Mutations in a nanobody designed against an OmpR/PhoB-type domain

The target is an OmpR/PhoB-type domain-containing protein from Eubacteriales, with this sequence: MGEEKIPLTKSEYEISELLALNHGQVFSKEKIFESVFGYERESDSSAITEHVKNIRAKFARYGKKNIQTVWGIGYKWE

The starting nanobody, numbered sequentially along its chain, is: QVQLVESGGGLVQAGGSLRLSCAASGFTYPPINYHWYRQAPGKEREWVAAIVTRDGSTHYADSVKGRFTISRDNAKNTVYLQMNSLKPEDTAVYYCNVNTMSSSREYLSYWGQGTQVTVSA

Co-folded model of the target and the binder:
């Protein structure tokens, strides 16, 4: 039996949690930003792309591809 | 001490059915989703199906849609994969994968030892 631990930053954790708890639901960058950051003034929805890239890199170390791009729409957990 | 016990694999002719089980216990953090993965010799591990604990929704890889059904018995903490209309290309070791999120900002992923499914032509 195997166990994998993937440590995440606060932002990565919250994005991963949003997507994983809503498995299969497609979220736009804007929707993810609103859901996770809300009223944070120092960033905008473009930061979501970089966070998703970093989450993907961490998960890929364990052969996991849970975050999927739905081209032209956004991201989902699979 | 997380425990995942897989069962139900075996040898079956093409067109036949098998039901895989995964009994899960010992989690510190409640599971958020359950997955089945499979791995054929010489190939990368492939996602097959998922069930989400919060709303019970199910999701499938295109290669198995309409033939496989994932389900969960909450009372027994057991996840099932009903595999119908089996094809030789479904031959693989099937793994139960259970995922949690810890209070320490960790995604925790647990894997069983796998159960062999062999589909003869």
């Amino acid at each position: 039996m195997g166990e994998e631990k993937i440590p995440l930053t606060k932002s990565e954790y919250e994005i991963s949690e949003l997507l994983a708890l809503n498995h299969g639901q497609v979220f736009s960058k804007e929707k993810i930003f609103e859901s996770v950051f809300g009223y944070e003034r120092e960033s905008d929805s473009s930061a979501i792309t970089e966070h998703v890239k970093n989450i993907r890199a961490k998960f890929a170390r364990y052969g996991k591809k849970n975050i999927q791009t739905v081209w032209g729409i956004g991201y989902k957990w699979e | 001490q997380v425990q995942l016990v897989e069962s139900g694999g075996g040898l079956v002719q093409a067109g036949g059915s098998l039901r895989l089980s995964c009994a899960a216990s010992g989690f510190t953090y409640p599971p958020i989703n359950y997955h089945w993965y499979r791995q054929a010799p010489g190939k990368e591990r492939e996602w097959v199906a998922a069930i989400v604990t919060r709303d019970g929704s199910t999701h499938y890889a295109d290669s198995v849609k309409g033939r496989f059904t994932i389900s969960r018995d909450n009372a027994k903490n057991t996840v099932y994969l009903q595999m119908n209309s089996l094809k030789p290309e479904d031959t693989a070791v099937y793994y139960c994968n259970v995922n949690t999120m810890s209070s320490s900002r960790e995604y925790l992923s647990y894997w069983g030892q796998g159960t062999q499914v062999t589909v003869s032509a």

All structures and effects described here come from computation, and none from experiment.

In the model, S104R/Y110W appears to compromise binding relative to the starting design, which serves as the template. Both positions lie in the binder's CDR3. Y110 rests against target M1 and E3, whereas the larger tryptophan keeps only E3. Neither serine nor arginine at 104 holds a steady contact. Binder R54 gains a hydrogen bond to the backbone of target L21, but the mutant is set aside.

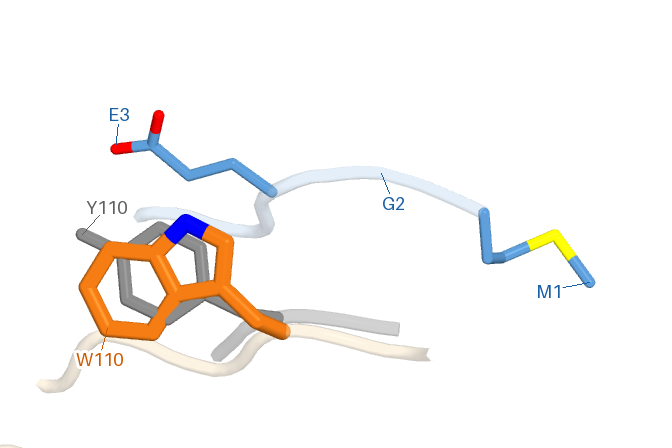
Y110W beside target M1, G2 and E3, with the old side chain gray, the new one orange and target residues blue. Each close-up shows one of several predicted models, with close polar atoms joined by dashes; the text counts only contacts that most of the models share.

Introducing I32L/Y110W is predicted to lower binding sharply. In the template, CDR1 residue I32 makes a hydrophobic contact with target L21. Leucine has the same size but branches farther from the backbone, which could alter the fit. The mutant yields no reliable bound structure, however, so that idea cannot be checked, and the template stands.

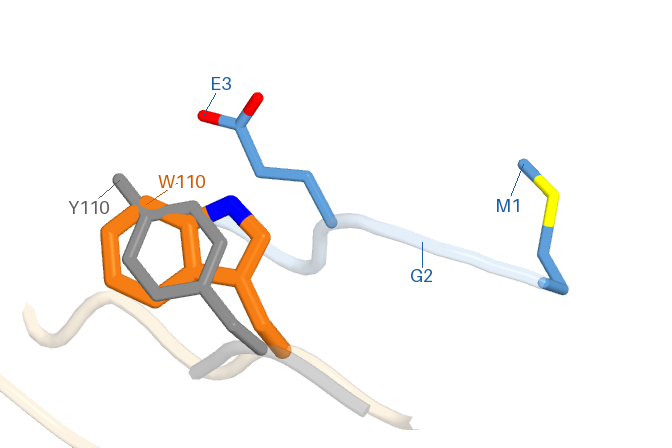
Y110W with target M1, G2 and E3.

For E106Y/Y110W, the computed effect on binding is neutral. CDR3 residue E106 only grazes the target, while tyrosine lays its ring against target K5 and P7, whose aliphatic carbons suit an aromatic partner. W110 again touches E3 without M1. The mutant is not adopted, but it shows that tryptophan at 110 can be accommodated in this combination.

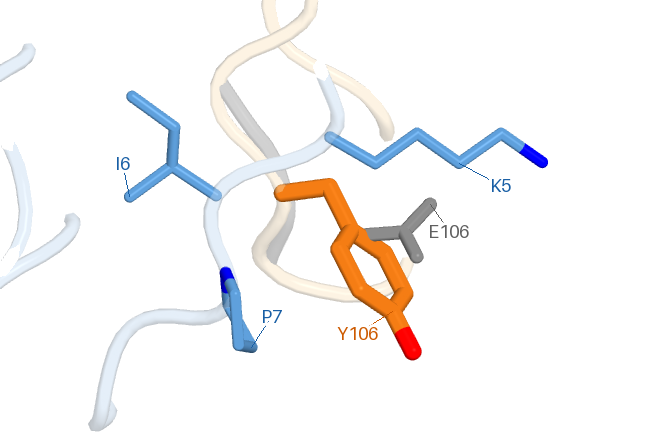
E106Y with target K5, I6 and P7.

Put simply, R105G/L108W makes the modelled binder stick much less tightly. In the template's CDR3, R105 forms a main-chain hydrogen bond with target L8 and lies along K10 and Y13, while L108 covers target K5. Glycine removes a side chain and loosens the backbone, and tryptophan adds considerable bulk. Either could be disruptive, but no dependable complex emerges to distinguish them. Neither is kept.

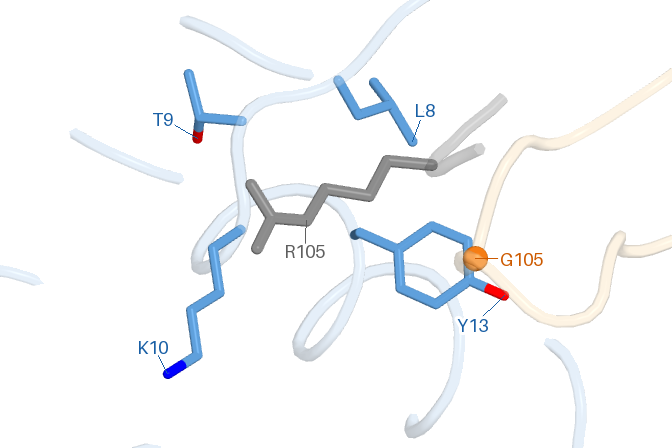
R105G near target L8, T9, K10 and Y13, with the mutant superimposed on the earlier design's pose.

With N99E/E106Y installed, the nanobody is expected to be a superior binder. CDR3 residue N99 merely brushes target K64, but the longer glutamate hydrogen-bonds to target N66 and W77 and rests on the W77 ring. Y106 again covers K5 and P7. Binder N33, Y107 and S109 also gain contacts, with the target's A20 backbone, K64 and E4 respectively. Since E106Y is neutral alongside Y110W, the glutamate is the likelier contributor, although it is not tested alone. This mutant becomes the template.

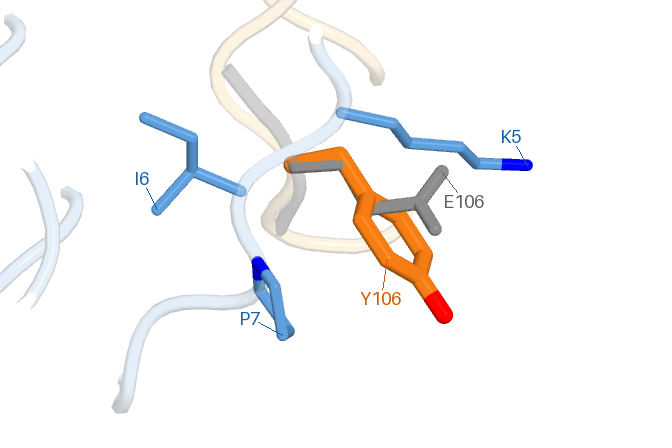
E106Y alongside target K5, I6 and P7.

In silico, S103F/Y107V should greatly lower affinity for the target. CDR3 residue Y107 pairs its backbone with target I6 and sets its ring among I6, F59, K64 and W77. Valine preserves the backbone bond but reaches only F59, probably leaving this largely hydrophobic site underfilled. Nearby, F103 finds no lasting partner where serine skims target Y13. A new salt bridge from binder E99 to target K64 does not rescue the mutant, which is dropped.

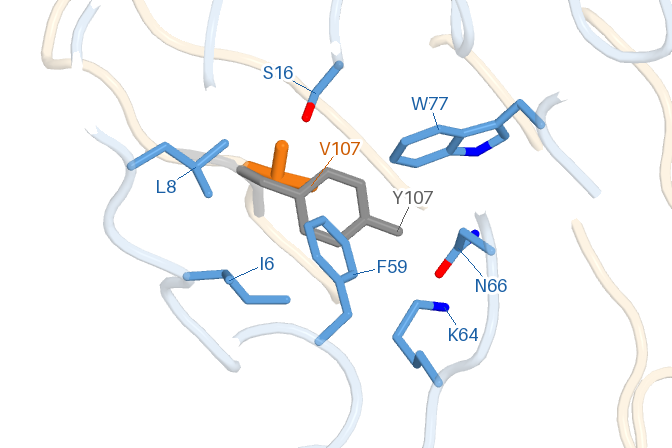
Y107V amid target I6, L8, S16, F59, K64, N66 and W77.

By calculation, Y29D/S104R appears to boost binding. Neither position 29 in CDR1 nor position 104 in CDR3 touches the target steadily, before or after mutation, so the contacts do not explain the gain. Both mutations pass into the template.

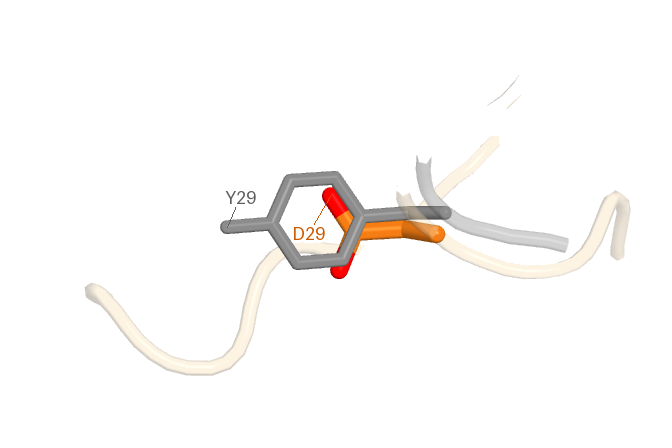
Y29D, with no target residue close enough to be drawn.

Introducing H59F/Y110L is expected to lower binding. H59, in CDR2, both leans on target H23 and hydrogen-bonds to its backbone. Phenylalanine retains the ring contact but has no polar side-chain atom for that bond, a plausible cost. L110 meets target E3 as tyrosine does, while binder W47 loses target E78 and binder I32 gains target A20. The template is retained.

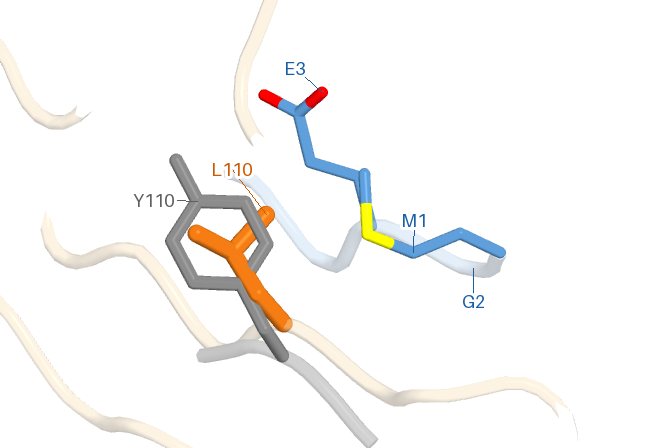
Y110L next to target M1, G2 and E3.

For V52T/T100A, the predicted effect on binding is favorable. CDR2 residue V52 sits against target H23, and threonine, similar in shape but more polar, hardly touches it. Position 100 in CDR3 has no stable contact in either form. Meanwhile binder N33 settles against H23 and binder I32 against target A20, and binder R54 loses its bond to the target's L21 backbone. Any benefit may therefore be indirect, through the seating of CDR1. The pair is carried forward as the new template.

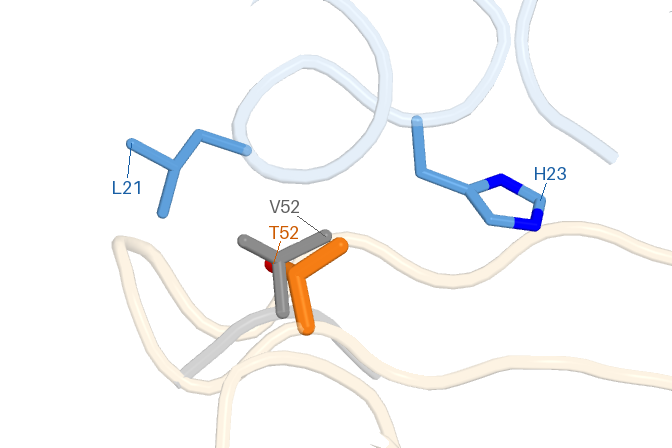
V52T with target L21 and H23.

In short, R105P/Y110W leaves the modelled binder sticking about as tightly as before. Proline gives up target K10 but keeps Y13 and the main-chain bond to L8, presumably through its carbonyl, since it has no amide hydrogen. Arginine's charge thus seems dispensable in this combination. W110 adds a hydrogen bond to target E3, while binder S102 loses its bond to target Y13 and binder W111 its contact with target G2. The template is unchanged.

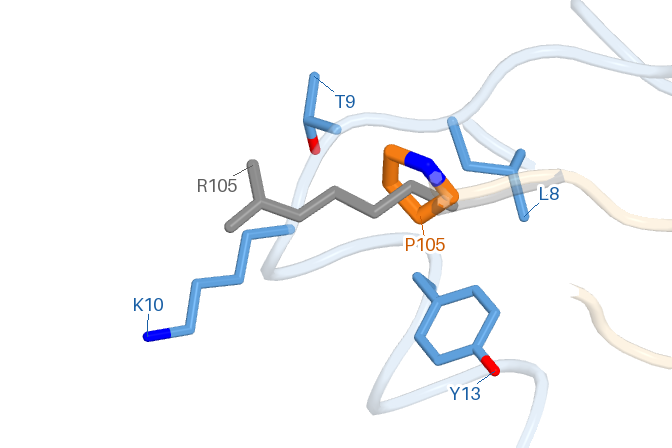
R105P with target L8, T9, K10 and Y13.

With L108F/Y110R installed, the nanobody is predicted to be a far inferior binder. F108 leaves target K5 for E3, and R110 forms a salt bridge with that same glutamate. Binder R45 and Y95 pick up target M1, but binder W111 no longer rests on target E4. The target's N-terminal strand seems to sit differently against the binder, at a cost the new charge pair does not repay. The mutant is discarded.

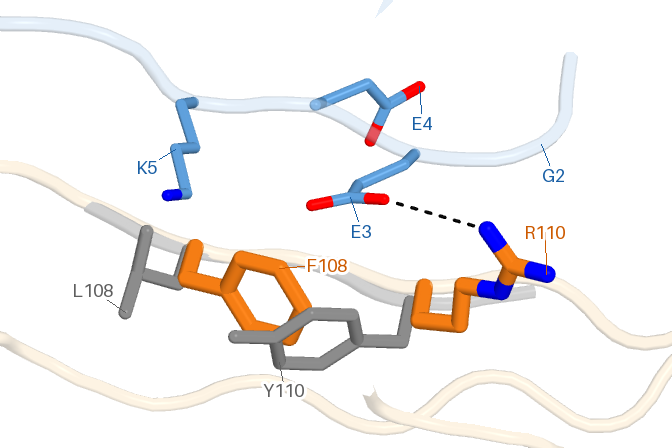
L108F/Y110R along target G2, E3, E4 and K5.

In silico, I32Y/Y107V should lower affinity substantially. Y32 touches target A20 and L21 just as isoleucine does. V107 again holds only F59 and the I6 backbone, surrendering the ring's other contacts and the hydrogen bond that Y107 makes to target K64 in this template. Binder N97 and E99 engage K64 instead. A second large loss with valine, beside a different companion mutation, supports the inference that this site needs a ring. The template stays.

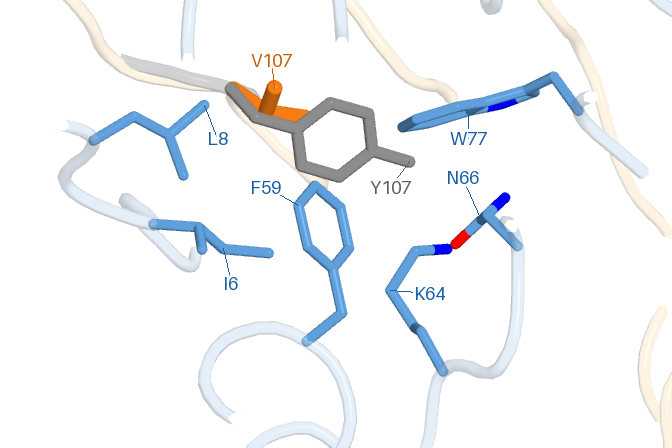
Y107V surrounded by target I6, L8, F59, K64, N66 and W77.

According to the model, S109V/Y110W appears to compromise binding severely. CDR3 residue S109 binds target E4 through both its backbone and its hydroxyl. Valine keeps the backbone bond but cannot make the other, and lies against target K64 instead. W110 hydrogen-bonds to target E3, while farther away binder I32, N33 and H59 lose contacts with target A20 or H23. Because Y110W also occurs in neutral mutants, suspicion falls mainly on replacing the small polar serine. Neither mutation is adopted.

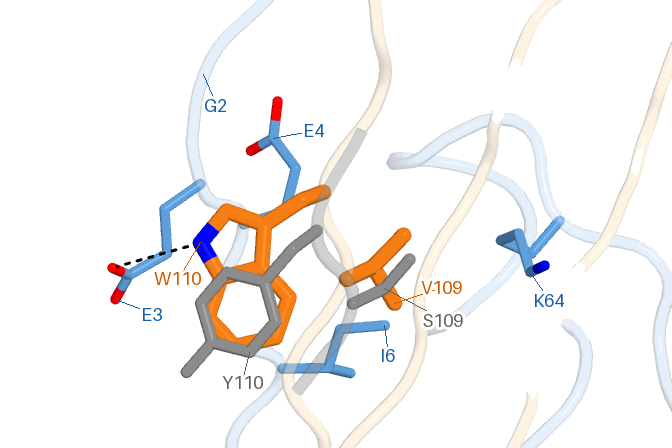
S109V/Y110W with target G2, E3, E4, I6 and K64.

Introducing N33L/Y107S is computed to lower binding drastically. Leucine cannot reproduce the side-chain hydrogen bond from CDR1 residue N33 to the target's A20 backbone, and serine lacks the ring of Y107. The nanobody adopts a different pose, with L33 on target V26 and S107 against target E30 and K31 and bonded to E34. These contacts likely reflect loss of the original anchorage, and the mutant is not pursued.

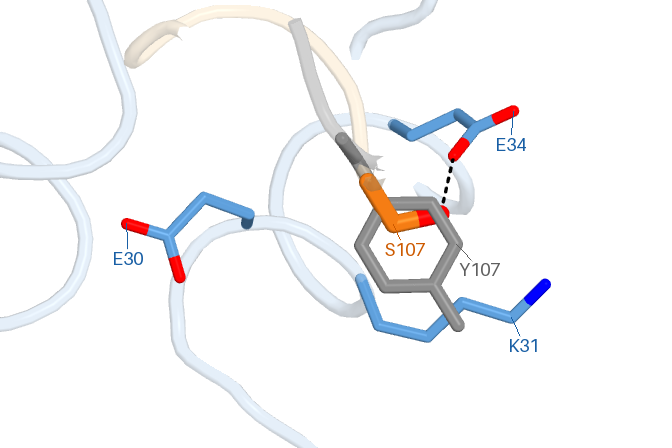
Y107S near target E30, K31 and E34, with the old binder superimposed on the new pose.

For N97M/E99D, the calculated effect on binding is unfavorable. Aspartate has the charge of glutamate but is one methylene shorter, and it loses the hydrogen bonds to target N66 and W77, only grazing the latter. As with the original asparagine, reach seems to be the limitation. M97, in CDR3, gives up a marginal contact with target K64, and binder Y107 loses its bond to that lysine. The template is kept.

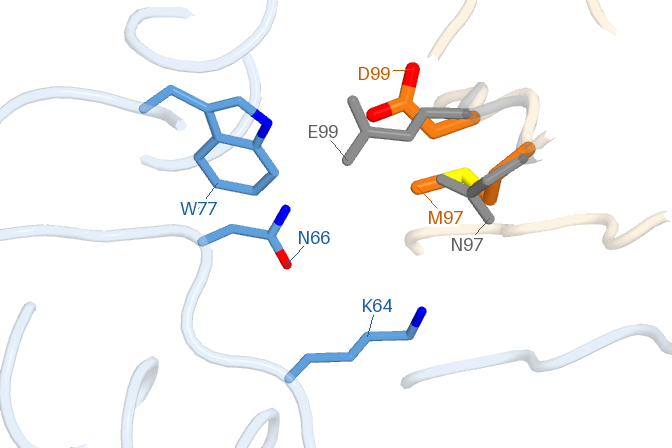
N97M/E99D facing target K64, N66 and W77.

Put plainly, E99G/Y107W makes the binder stick far less tightly in the model. Glycine forfeits everything E99 does at target N66 and W77. W107 keeps target I6, F59 and W77 and extends to A20, but loses K64, and binder N33, S109 and W111 also shed contacts. The larger ring evidently finds room, yet its own effect cannot be separated from that of losing the glutamate. Both mutations are left behind.

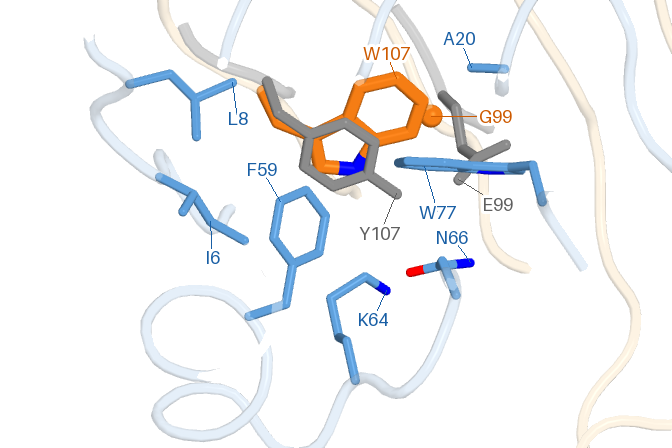
E99G/Y107W with target I6, L8, A20, F59, K64, N66 and W77.

With N97T/L108Y installed, the nanobody is expected to be an inferior binder. T97 loses the faint contact with target K64, Y108 covers target K5 as leucine does, and binder R45 gains a salt bridge to target E4. These modest changes offer no clear explanation for the decline. The template remains in place.

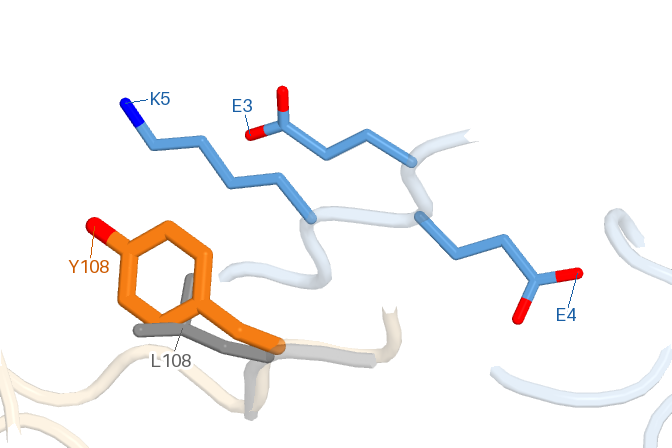
L108Y beside target E3, E4 and K5.

In silico, M101Y/L108R should lower affinity. CDR3 residue M101 lies on the target helix at Y13, S16 and E17, and tyrosine keeps these contacts while adding hydrogen bonds to S16. R108 forms a salt bridge with target E3 but also brings its positive charge close to target K5. That repulsion may offset the new bonds, though a cost from the stiffer, bulkier residue at 101 is equally possible. The mutant is not taken up.

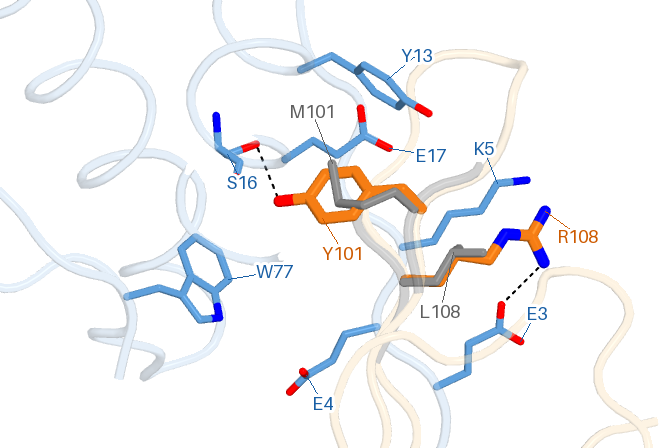
M101Y/L108R with target E3, E4, K5, Y13, S16, E17 and W77.

As modelled, Y106G/Y107F appears to compromise binding. Glycine uncovers target K5 and P7, and neighboring binder R105 loses its main-chain bond to target L8, perhaps because the loop is more flexible. F107 preserves the ring contacts with target I6, F59, K64 and W77 but lacks the hydroxyl to bond with K64. The decline is milder than in the mutants with valine or serine at 107, consistent with the ring doing much of the work. The template is again retained.

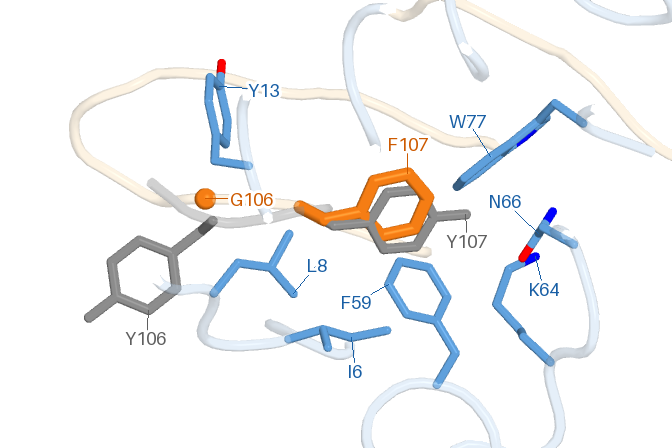
Y106G/Y107F with target I6, L8, Y13, F59, K64, N66 and W77.

The best design overall carries Y29D/V52T/N99E/T100A/S104R/E106Y. It has a confidently modelled interface and is predicted to bind far better than the starting nanobody. Its sequence is: QVQLVESGGGLVQAGGSLRLSCAASGFTDPPINYHWYRQAPGKEREWVAAITTRDGSTHYADSVKGRFTISRDNAKNTVYLQMNSLKPEDTAVYYCNVEAMSSRRYYLSYWGQGTQVTVSA

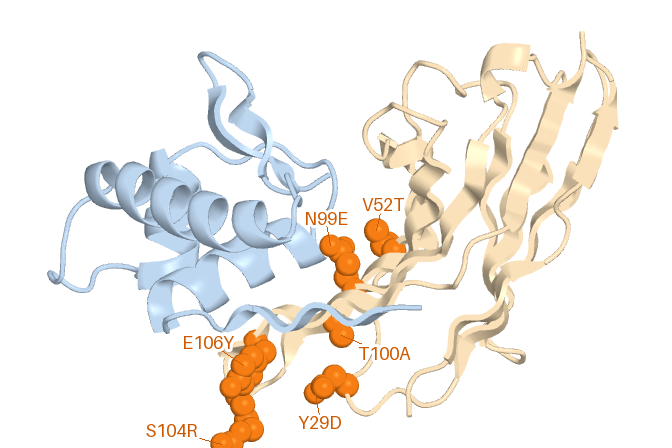
The final complex, with the target pale blue, the binder pale orange and side chains that differ from the start as orange spheres.

Against this target, the predictions favor a CDR3 that runs along the N-terminal strand, with binder positions 105, 107, 109 and 111 making main-chain hydrogen bonds to target L8, I6, E4 and G2. On that scaffold they favor tyrosine at 107, filling the site formed by target I6, F59, K64 and W77, and glutamate at 99, long enough to reach target N66 and W77. A small hydroxyl-bearing residue at 109 suits target E4, while a ring at 106 and leucine at 108 cover the aliphatic surface of target P7 and K5. Methionine at 101 rests on the target helix. Around target A20, L21 and H23, the preferred binder residues are isoleucine at 32 and the hydrogen-bonding N33 and H59.

The predictions disfavor small side chains at 107, short ones at 99, glycine at 105 or 106, nonpolar replacements at 33, 59 or 109, and aromatic or positively charged residues at 108. New salt bridges to target E3 bring no net predicted gain, whereas proline at 105 with tryptophan at 110 is tolerated. Since every mutant carries a pair of mutations, these preferences remain inferences, best supported where they recur, as at 99 and 107.